Tuning a nanobody against UbiX

The nanobody covers a patch of helix, strand and loop on the flavin prenyltransferase UbiX from a Candidatus Bathyarchaeota archaeon, a surface that mixes tyrosines with small and acidic residues. All structures here are predictions, and each verdict on binding is computed from their interfaces, not measured.

Target: MRIIIGITGASGMIYAWRLLEVLRQKMLEVYVIMTHPAEKILIHELSKKPSEVYALATGYYDIDDLTSPIASGSQNFDAMVIVPCSMASAAAIANGISKNLLLRVADISLKEGRKLILVPRETPLSVIHLTNLLKIARAGAIVMPATPAFYHNPQEIKDLVDFIVGRILQRLGLNQELFEPWKGKII

Starting nanobody: QVQLVESGGGLVQAGDSLTLSCAASGRLSSIYAMGWFRQHPGKEREFVASITWKYGVEYYADSVKGRFTISRDDVKNMVYLQMNSLKPEDTAVYYCAAAERPYNLRASEYYDYWGQGTQVTVSS

Backbone model:
């Protein structure tokens, strides 16, 4: 299984980092595409360089390389996850704007019917944001906001992150052991 | 289009260090990454290490992590493999390879150019 992880300029770099850590333990090909704004937020939030993110992956693509194999169709992929997904990237995807490699791969995912998961992190949401997310959902993508549940009794930030990462794994068709599924109110 | 020449192989004792060199020539502007693979007697070729050109991202096989270091010299068009704490199981023919595209850099089928190989023998 070959997965593209898109990382865009929104708060929540810990979700991308943790997802890459978890995916590294699986027999998968994982490639990263990171926007320039995301690089700055990565350094600010996690004190990590882009090269540390790329080292968790099988490889990476340059955001500016529109001649990349994944843009030309000479390299196939099974799924794309955009985590975190900025509202600017969501707007571009919703309106068919593909001016960089990340947006081009998202466009290919929609037109080829490949799995596309967006993890927005924005609060509050405007009508414009909601309209764009609705367009993306109607186009067949999974819109999975970074809104973790608390029923698994989280004790630290990692537990909240692992809820979202575990949900991403489930939608990719992968097993997850990061959180206990809801079993109902009474055992 | 791209030619790769390994050097620095030889016979060493367990615990010794050795540095392999790979000289690259030809059309180098299209190279995304370079790496080292090795082939044990009677086995398939296996990944050792690779380094990307733009950001210098290093990848290692688990069996060599912490003992081997890949590096590059952009001016000389050289890639090096520093091998420390060598073990008899490191005995193999070591190949330098180059890839033009960001495919799986741990998989030999995605490398476009190959050297002739250099023998490393580690005696116990």

Numbering runs sequentially along each chain, not by an antibody scheme. Changes are always in the nanobody, and UbiX residues are marked as the target's. Each candidate is built on, and compared with, the baseline: the best design so far.

1. Q: What does Tyr59His/Arg101Glu/Pro102Trp do? In CDR2, Tyr59 hydrogen-bonds to the backbone of target Tyr54. In CDR3, Arg101 and Pro102 make hydrogen bonds at target Thr67 and Tyr61, respectively. A: The candidate is predicted to bind worse, and no reliable pose emerges. Glutamate may be repelled by nearby target Asp65, or tryptophan may be too large.

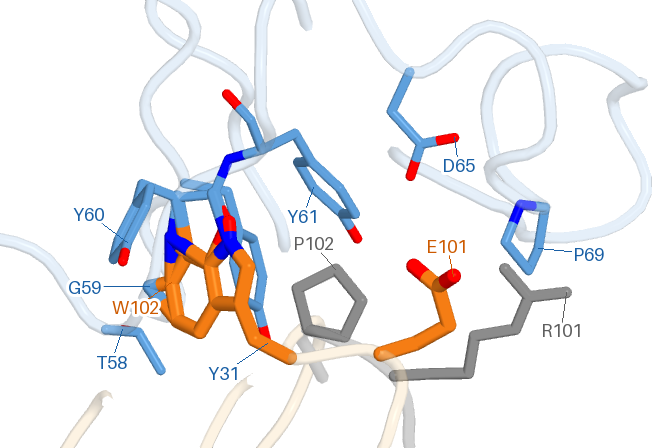
Pro102Trp and Arg101Glu near target Tyr60, Tyr61 and Asp65, with old side chains gray, new ones orange and target residues blue. These views use one predicted model apiece and draw its polar contacts as dashes; only those that persist from model to model count as bonds in the text.

2. Q: How does Arg101Lys/Tyr103Phe fare? Both CDR3 residues lie against target Pro69; Arg101 also bonds to target Thr67, and Tyr103 meets target Gln75. A: It ranks about level, so the baseline stays. Lys101 keeps only the proline contact and Phe103 only the glutamine, suggesting that the lost hydrogen bond is dispensable.

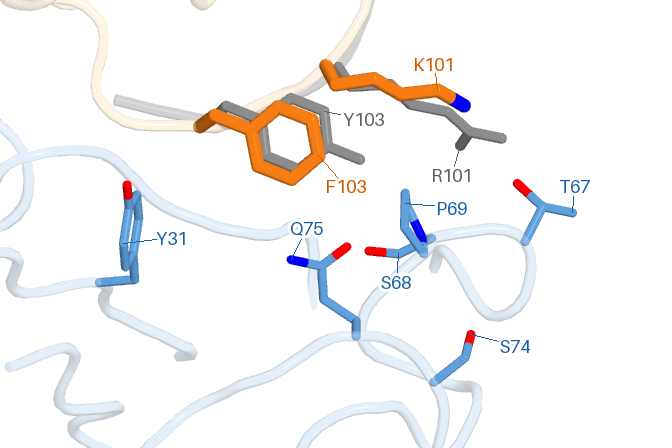
Tyr103Phe and Arg101Lys beside target Thr67, Pro69 and Gln75.

3. Q: What about Asn104Glu/Tyr110Ser in CDR3? Asn104 rests on target Glu29 and Thr58 and bonds through its backbone to target Tyr31, while Tyr110 grazes target Arg2. A: It underperforms in silico, with its placement uncertain. Putting a negative charge beside target Glu29 is a plausible cost.

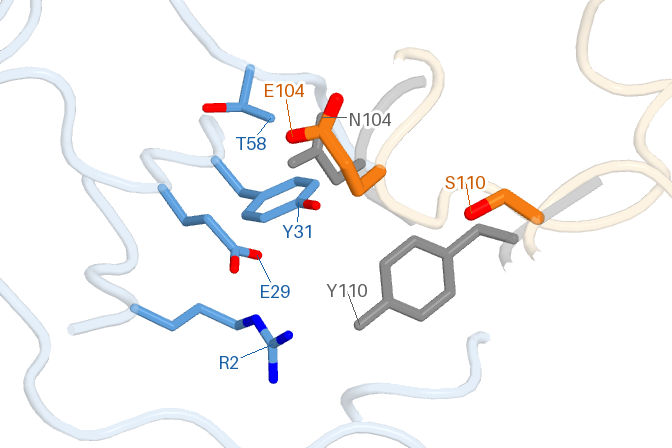
Asn104Glu and Tyr110Ser with target Arg2, Glu29 and Tyr31.

4. Q: What follows from Lys54Glu/Pro102Ser? Lys54 in CDR2 forms a salt bridge with target Asp62, and Pro102 leans on target Tyr61. A: The pair is predicted to impair binding and gives no trustworthy pose. Charge reversal would turn attraction into repulsion, and serine offers an aromatic ring little nonpolar surface.

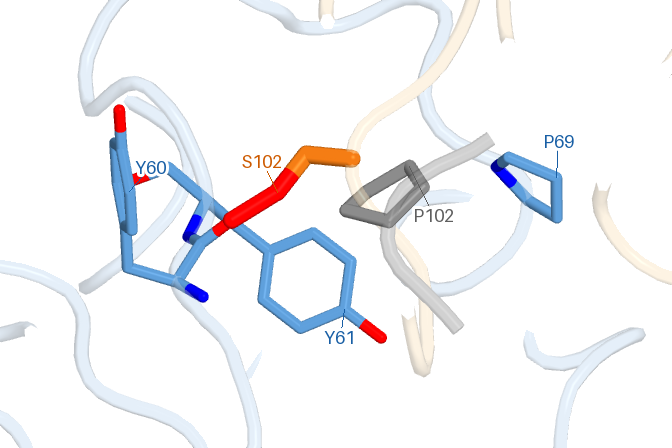
Pro102Ser near target Tyr60, Tyr61 and Pro69.

5. Q: And Lys54Tyr/Tyr103Arg/Tyr110Phe? The original residues pair with target Asp62, cover target Pro69 and Gln75, and brush target Arg2, respectively. A: This candidate ranks lower and cannot be placed with confidence. Losing the charge pair or putting arginine against a nonpolar proline could be responsible.

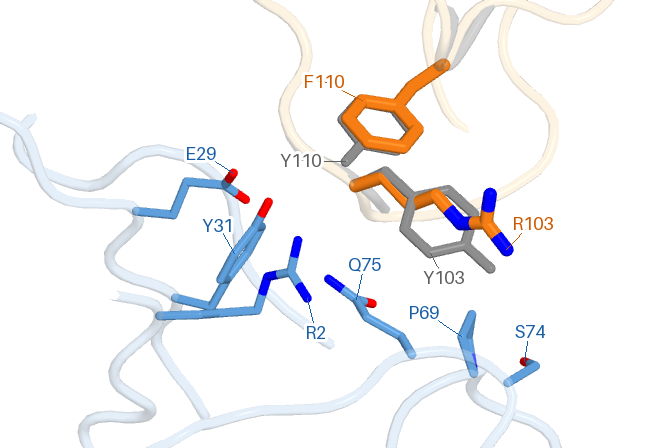
Tyr103Arg and Tyr110Phe, overlaid on the earlier pose, with target Arg2, Pro69 and Gln75.

6. Q: What happens with Tyr32Arg/Arg101Val? Tyr32 in CDR1 lies on target Tyr60 and bonds to its backbone, while Arg101 engages target Thr67 and Pro69. A: Predicted binding is essentially unchanged, and the baseline stands. Neither new residue holds a lasting contact, and a few others disappear. Nanobody Tyr55 and Asn104 gain hydrogen bonds to target Glu39 and Tyr31, respectively, which may compensate.

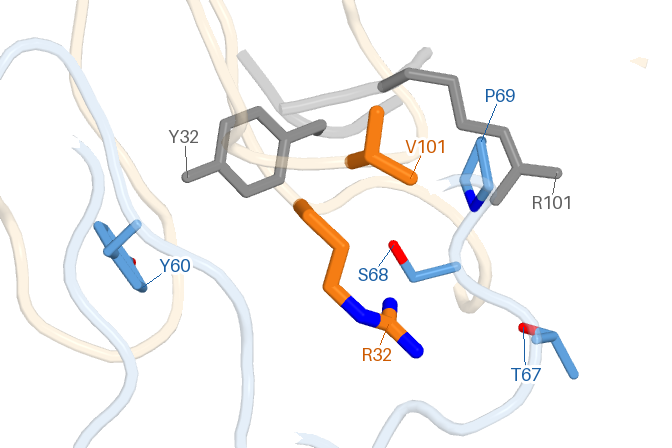
Arg101Val and Tyr32Arg near target Tyr60, Thr67 and Pro69.

7. Q: How does Thr52Tyr/Arg101Lys compare? Thr52 in CDR2 sits against target Tyr60 and hydrogen-bonds to it; Arg101 reaches target Thr67 and Pro69. A: It is predicted to destabilize the complex, leaving the pose unresolved. Since Lys101 is tolerated in candidate 2, suspicion falls on Tyr52, whose ring may not fit where threonine does.

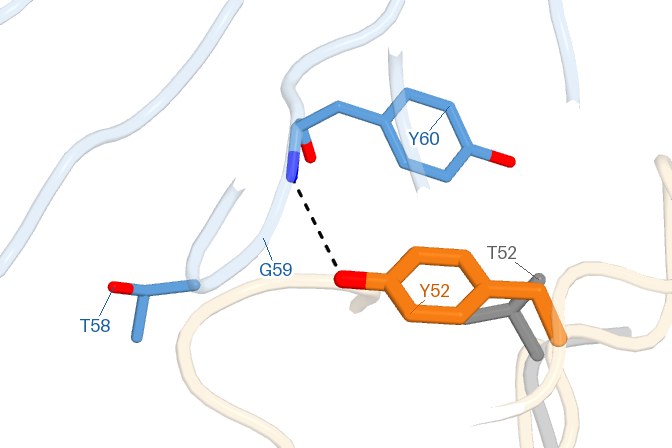
Thr52Tyr beside target Thr58, Gly59 and Tyr60.

8. Q: What is the effect of Lys54His/Asn104Arg? Lys54 pairs with target Asp62, and Asn104 nestles among target Glu29, Tyr31 and Thr58. A: Worse binding is predicted, with no dependable pose. Mostly neutral histidine is a poor stand-in for lysine's charge, and arginine may be too long for the asparagine's site.

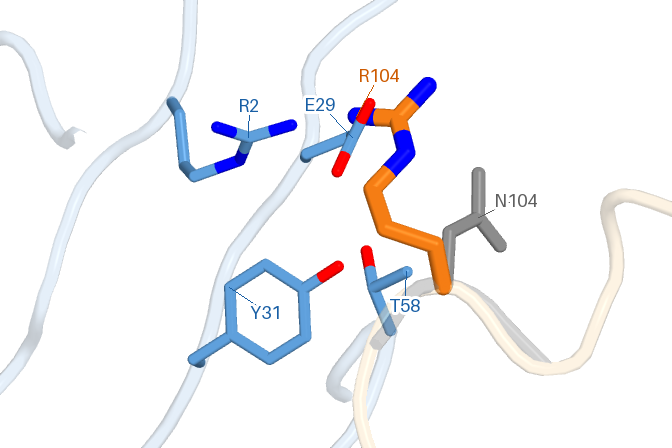
Asn104Arg, overlaid on the earlier pose, with target Glu29, Tyr31 and Thr58.

9. Q: Where does Val57Ile/Leu105Ile land? Val57 in CDR2 is surrounded by target Ser51, Tyr54, Ala55 and Tyr60, whereas Leu105 in CDR3 only skims target Thr58. A: It ranks lower, and its docking is uncertain. The valine's niche may lack room for one more carbon, though altered branching at 105 could also matter.

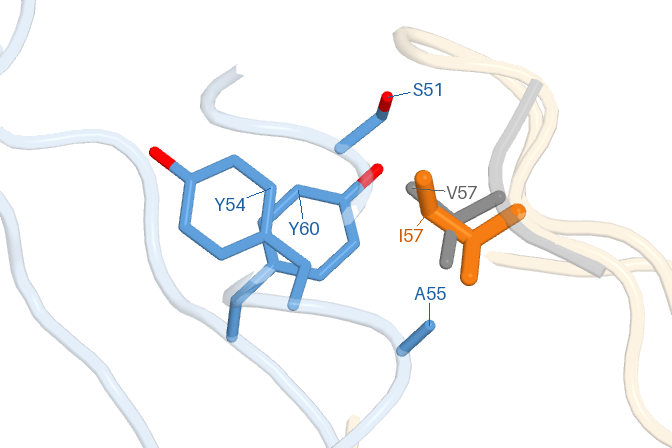
Val57Ile among target Ser51, Tyr54, Ala55 and Tyr60.

10. Q: What comes of Thr52Leu/Tyr59Phe? Thr52 hydrogen-bonds to target Tyr60, and Tyr59 to the backbone of target Tyr54. A: The candidate underperforms in silico and finds no convincing pose. Both changes remove a hydroxyl, so the likely cost is one or both of these bonds.

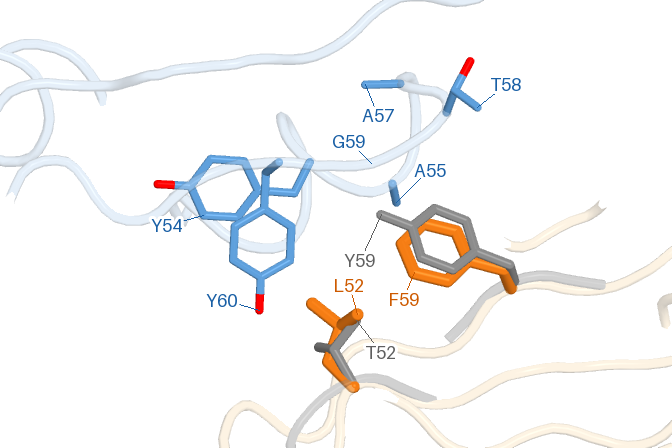
Tyr59Phe and Thr52Leu, overlaid on the earlier pose, with target Tyr54, Ala55 and Tyr60.

11. Q: How about Lys54Leu/Pro102Leu? Lys54 meets target Asp62, and Pro102 both touches target Tyr61 and bonds to it through the backbone. A: These changes are predicted to impair binding, and the pose is unreliable. Leucine cannot form a salt bridge at 54 and may reach too far at 102.

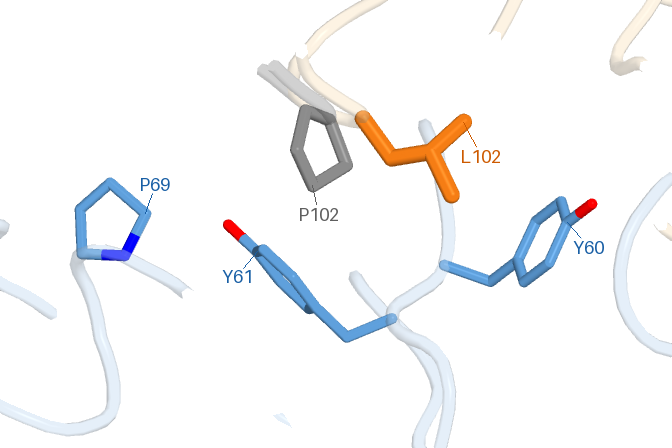
Pro102Leu near target Tyr60, Tyr61 and Pro69.

12. Q: What does Pro102Val/Tyr103Gly bring? Pro102 sits on target Tyr61, and Tyr103 on target Pro69 and Gln75. A: It is predicted to improve binding and becomes the baseline. Val102 contacts target Tyr31, Tyr60 and Tyr61, while Gly103 makes only glancing contacts and Arg101 leaves target Pro69. A more flexible loop may let compact valine settle among the rings, but neither change is tested alone.

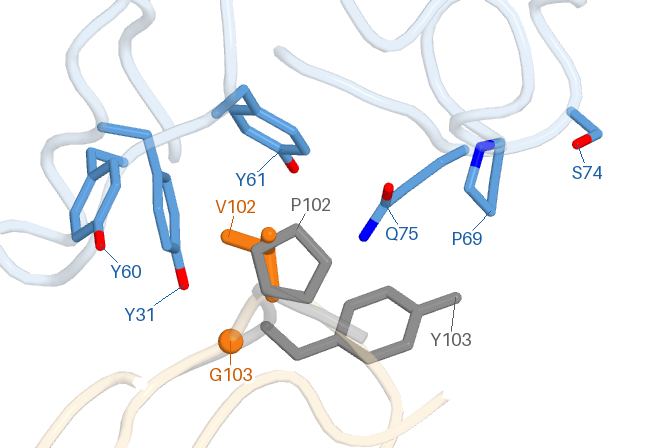
Pro102Val and Tyr103Gly with target Tyr31, Tyr60, Tyr61 and Pro69.

13. Q: What of Glu100Leu/Tyr110Glu, two CDR3 positions with no lasting hold on the target in this baseline? A: The candidate outperforms in silico, and both changes carry forward. Neither new residue makes a stable contact, so the interface does not explain the gain; an effect on loop shape is possible.

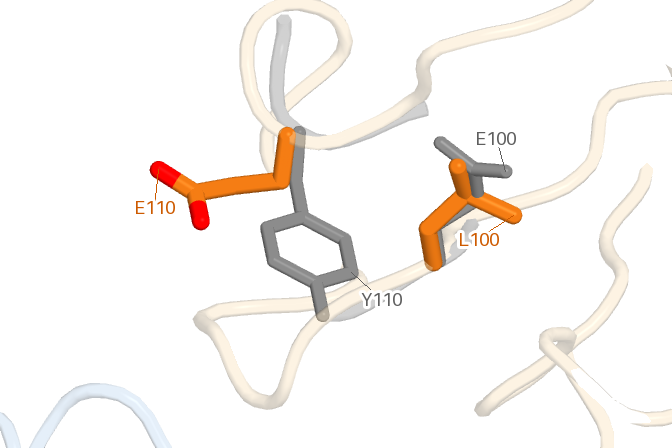
Tyr110Glu and Glu100Leu, with no target residue close enough to draw.

14. Q: How does Tyr32Ser/Val102Pro/Gly103Tyr perform? Tyr32 bonds to the backbone of target Tyr60, Val102 lies among three target tyrosines, and Gly103 brushes target Tyr31 and Thr58. A: It is predicted to bind worse. Tyr103 meets target Tyr61 and Pro69, and Arg101 gains a salt bridge to target Asp65, but Ser32 and Pro102 have no firm contacts and Asn104 loses its backbone bond. This supports the valine and glycine pair, though Ser32 may contribute to the drop.

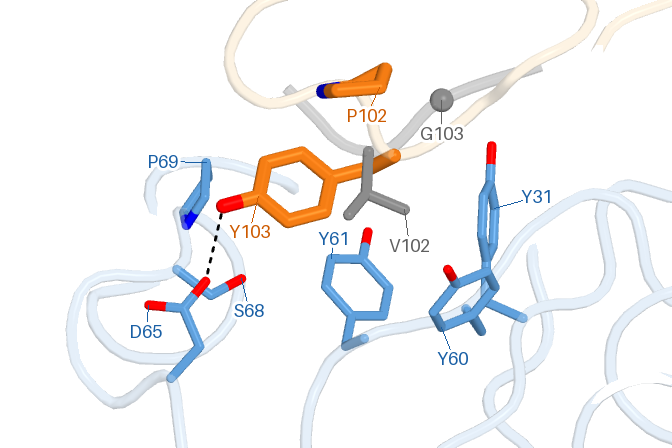
Gly103Tyr and Val102Pro near target Tyr31, Tyr60, Tyr61 and Pro69.

15. Q: What results from Tyr32Phe/Tyr55Phe/Tyr59Trp? Tyr32 and CDR2's Tyr55 both engage target Tyr60, while Tyr59 bonds to the backbone of target Tyr54. A: The candidate ranks far lower. All three new rings touch target Tyr60, and Trp59 bonds instead to the backbone of target Ala55 and Ala57. These contacts do not explain so large a fall, though three lost hydroxyls or tryptophan's bulk might.

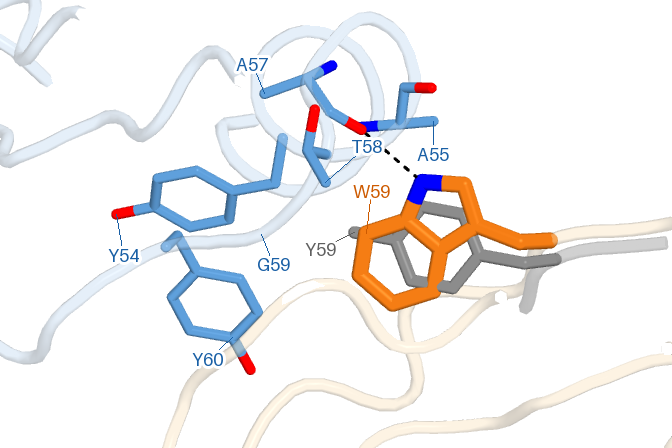
Tyr59Trp beside target Tyr54, Ala55, Ala57 and Tyr60.

16. Q: What happens with Ile31Val/Tyr32Lys/Trp53Arg in CDR1 and CDR2? Only Tyr32 has a steady contact, its bond to the backbone of target Tyr60. A: The set is predicted to stabilize the complex and becomes the baseline. No new residue engages the target consistently, but Tyr55 gains a hydrogen bond to target Glu39 and contacts with target Pro50 and Ser51. The Lys54 salt bridge and two lesser contacts vanish. A shift in how the nanobody sits may explain the gain, which cannot be assigned to one change.

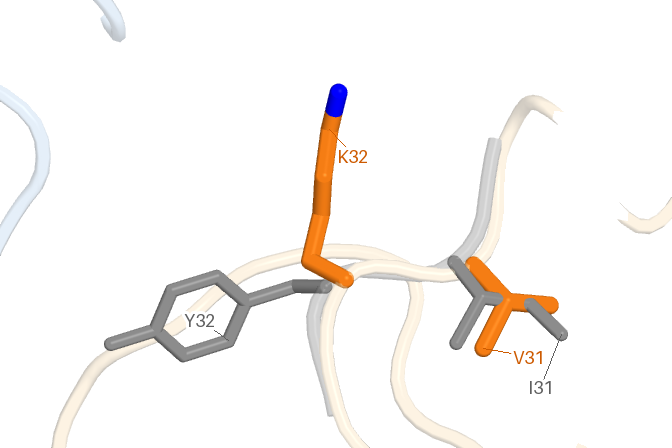
Tyr32Lys and Ile31Val, with the old binder overlaid on the new pose and no target residue close enough to draw.

Candidate 16 is the best overall, carrying Ile31Val/Tyr32Lys/Trp53Arg/Glu100Leu/Pro102Val/Tyr103Gly/Tyr110Glu. It is predicted to bind far better than the start, with moderate confidence in its interface.

Final nanobody: QVQLVESGGGLVQAGDSLTLSCAASGRLSSVKAMGWFRQHPGKEREFVASITRKYGVEYYADSVKGRFTISRDDVKNMVYLQMNSLKPEDTAVYYCAAALRVGNLRASEEYDYWGQGTQVTVSS

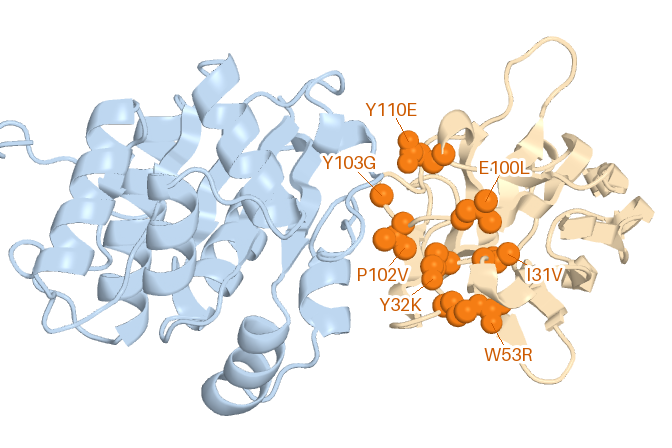
The whole final complex, target pale blue and nanobody pale orange, with side chains that differ from the start as orange spheres.

What does this target want from a binder? The predictions favor a close fit around target Tyr60. In CDR2, that means a small hydrogen-bonding threonine at 52, a compact valine at 57, and tyrosines at 55 and 59 to bond with target Glu39 and the backbone of target Tyr54. In CDR3, they favor valine at 102 against target Tyr60 and Tyr61, glycine at 103 bonding backbone to backbone with target Tyr60, and a small polar asparagine at 104 for target Tyr31. Arg101 pairs with target Asp65 in the final model, although it appears replaceable earlier.

The predictions discourage extra bulk at 52, 57 and 102, replacing Tyr59, and acids facing target Glu29, Asp62 or Asp65. Every candidate that replaces Lys54 ranks lower, even though its salt bridge is absent at the end. Because changes always come in groups, these preferences for single positions remain inferences.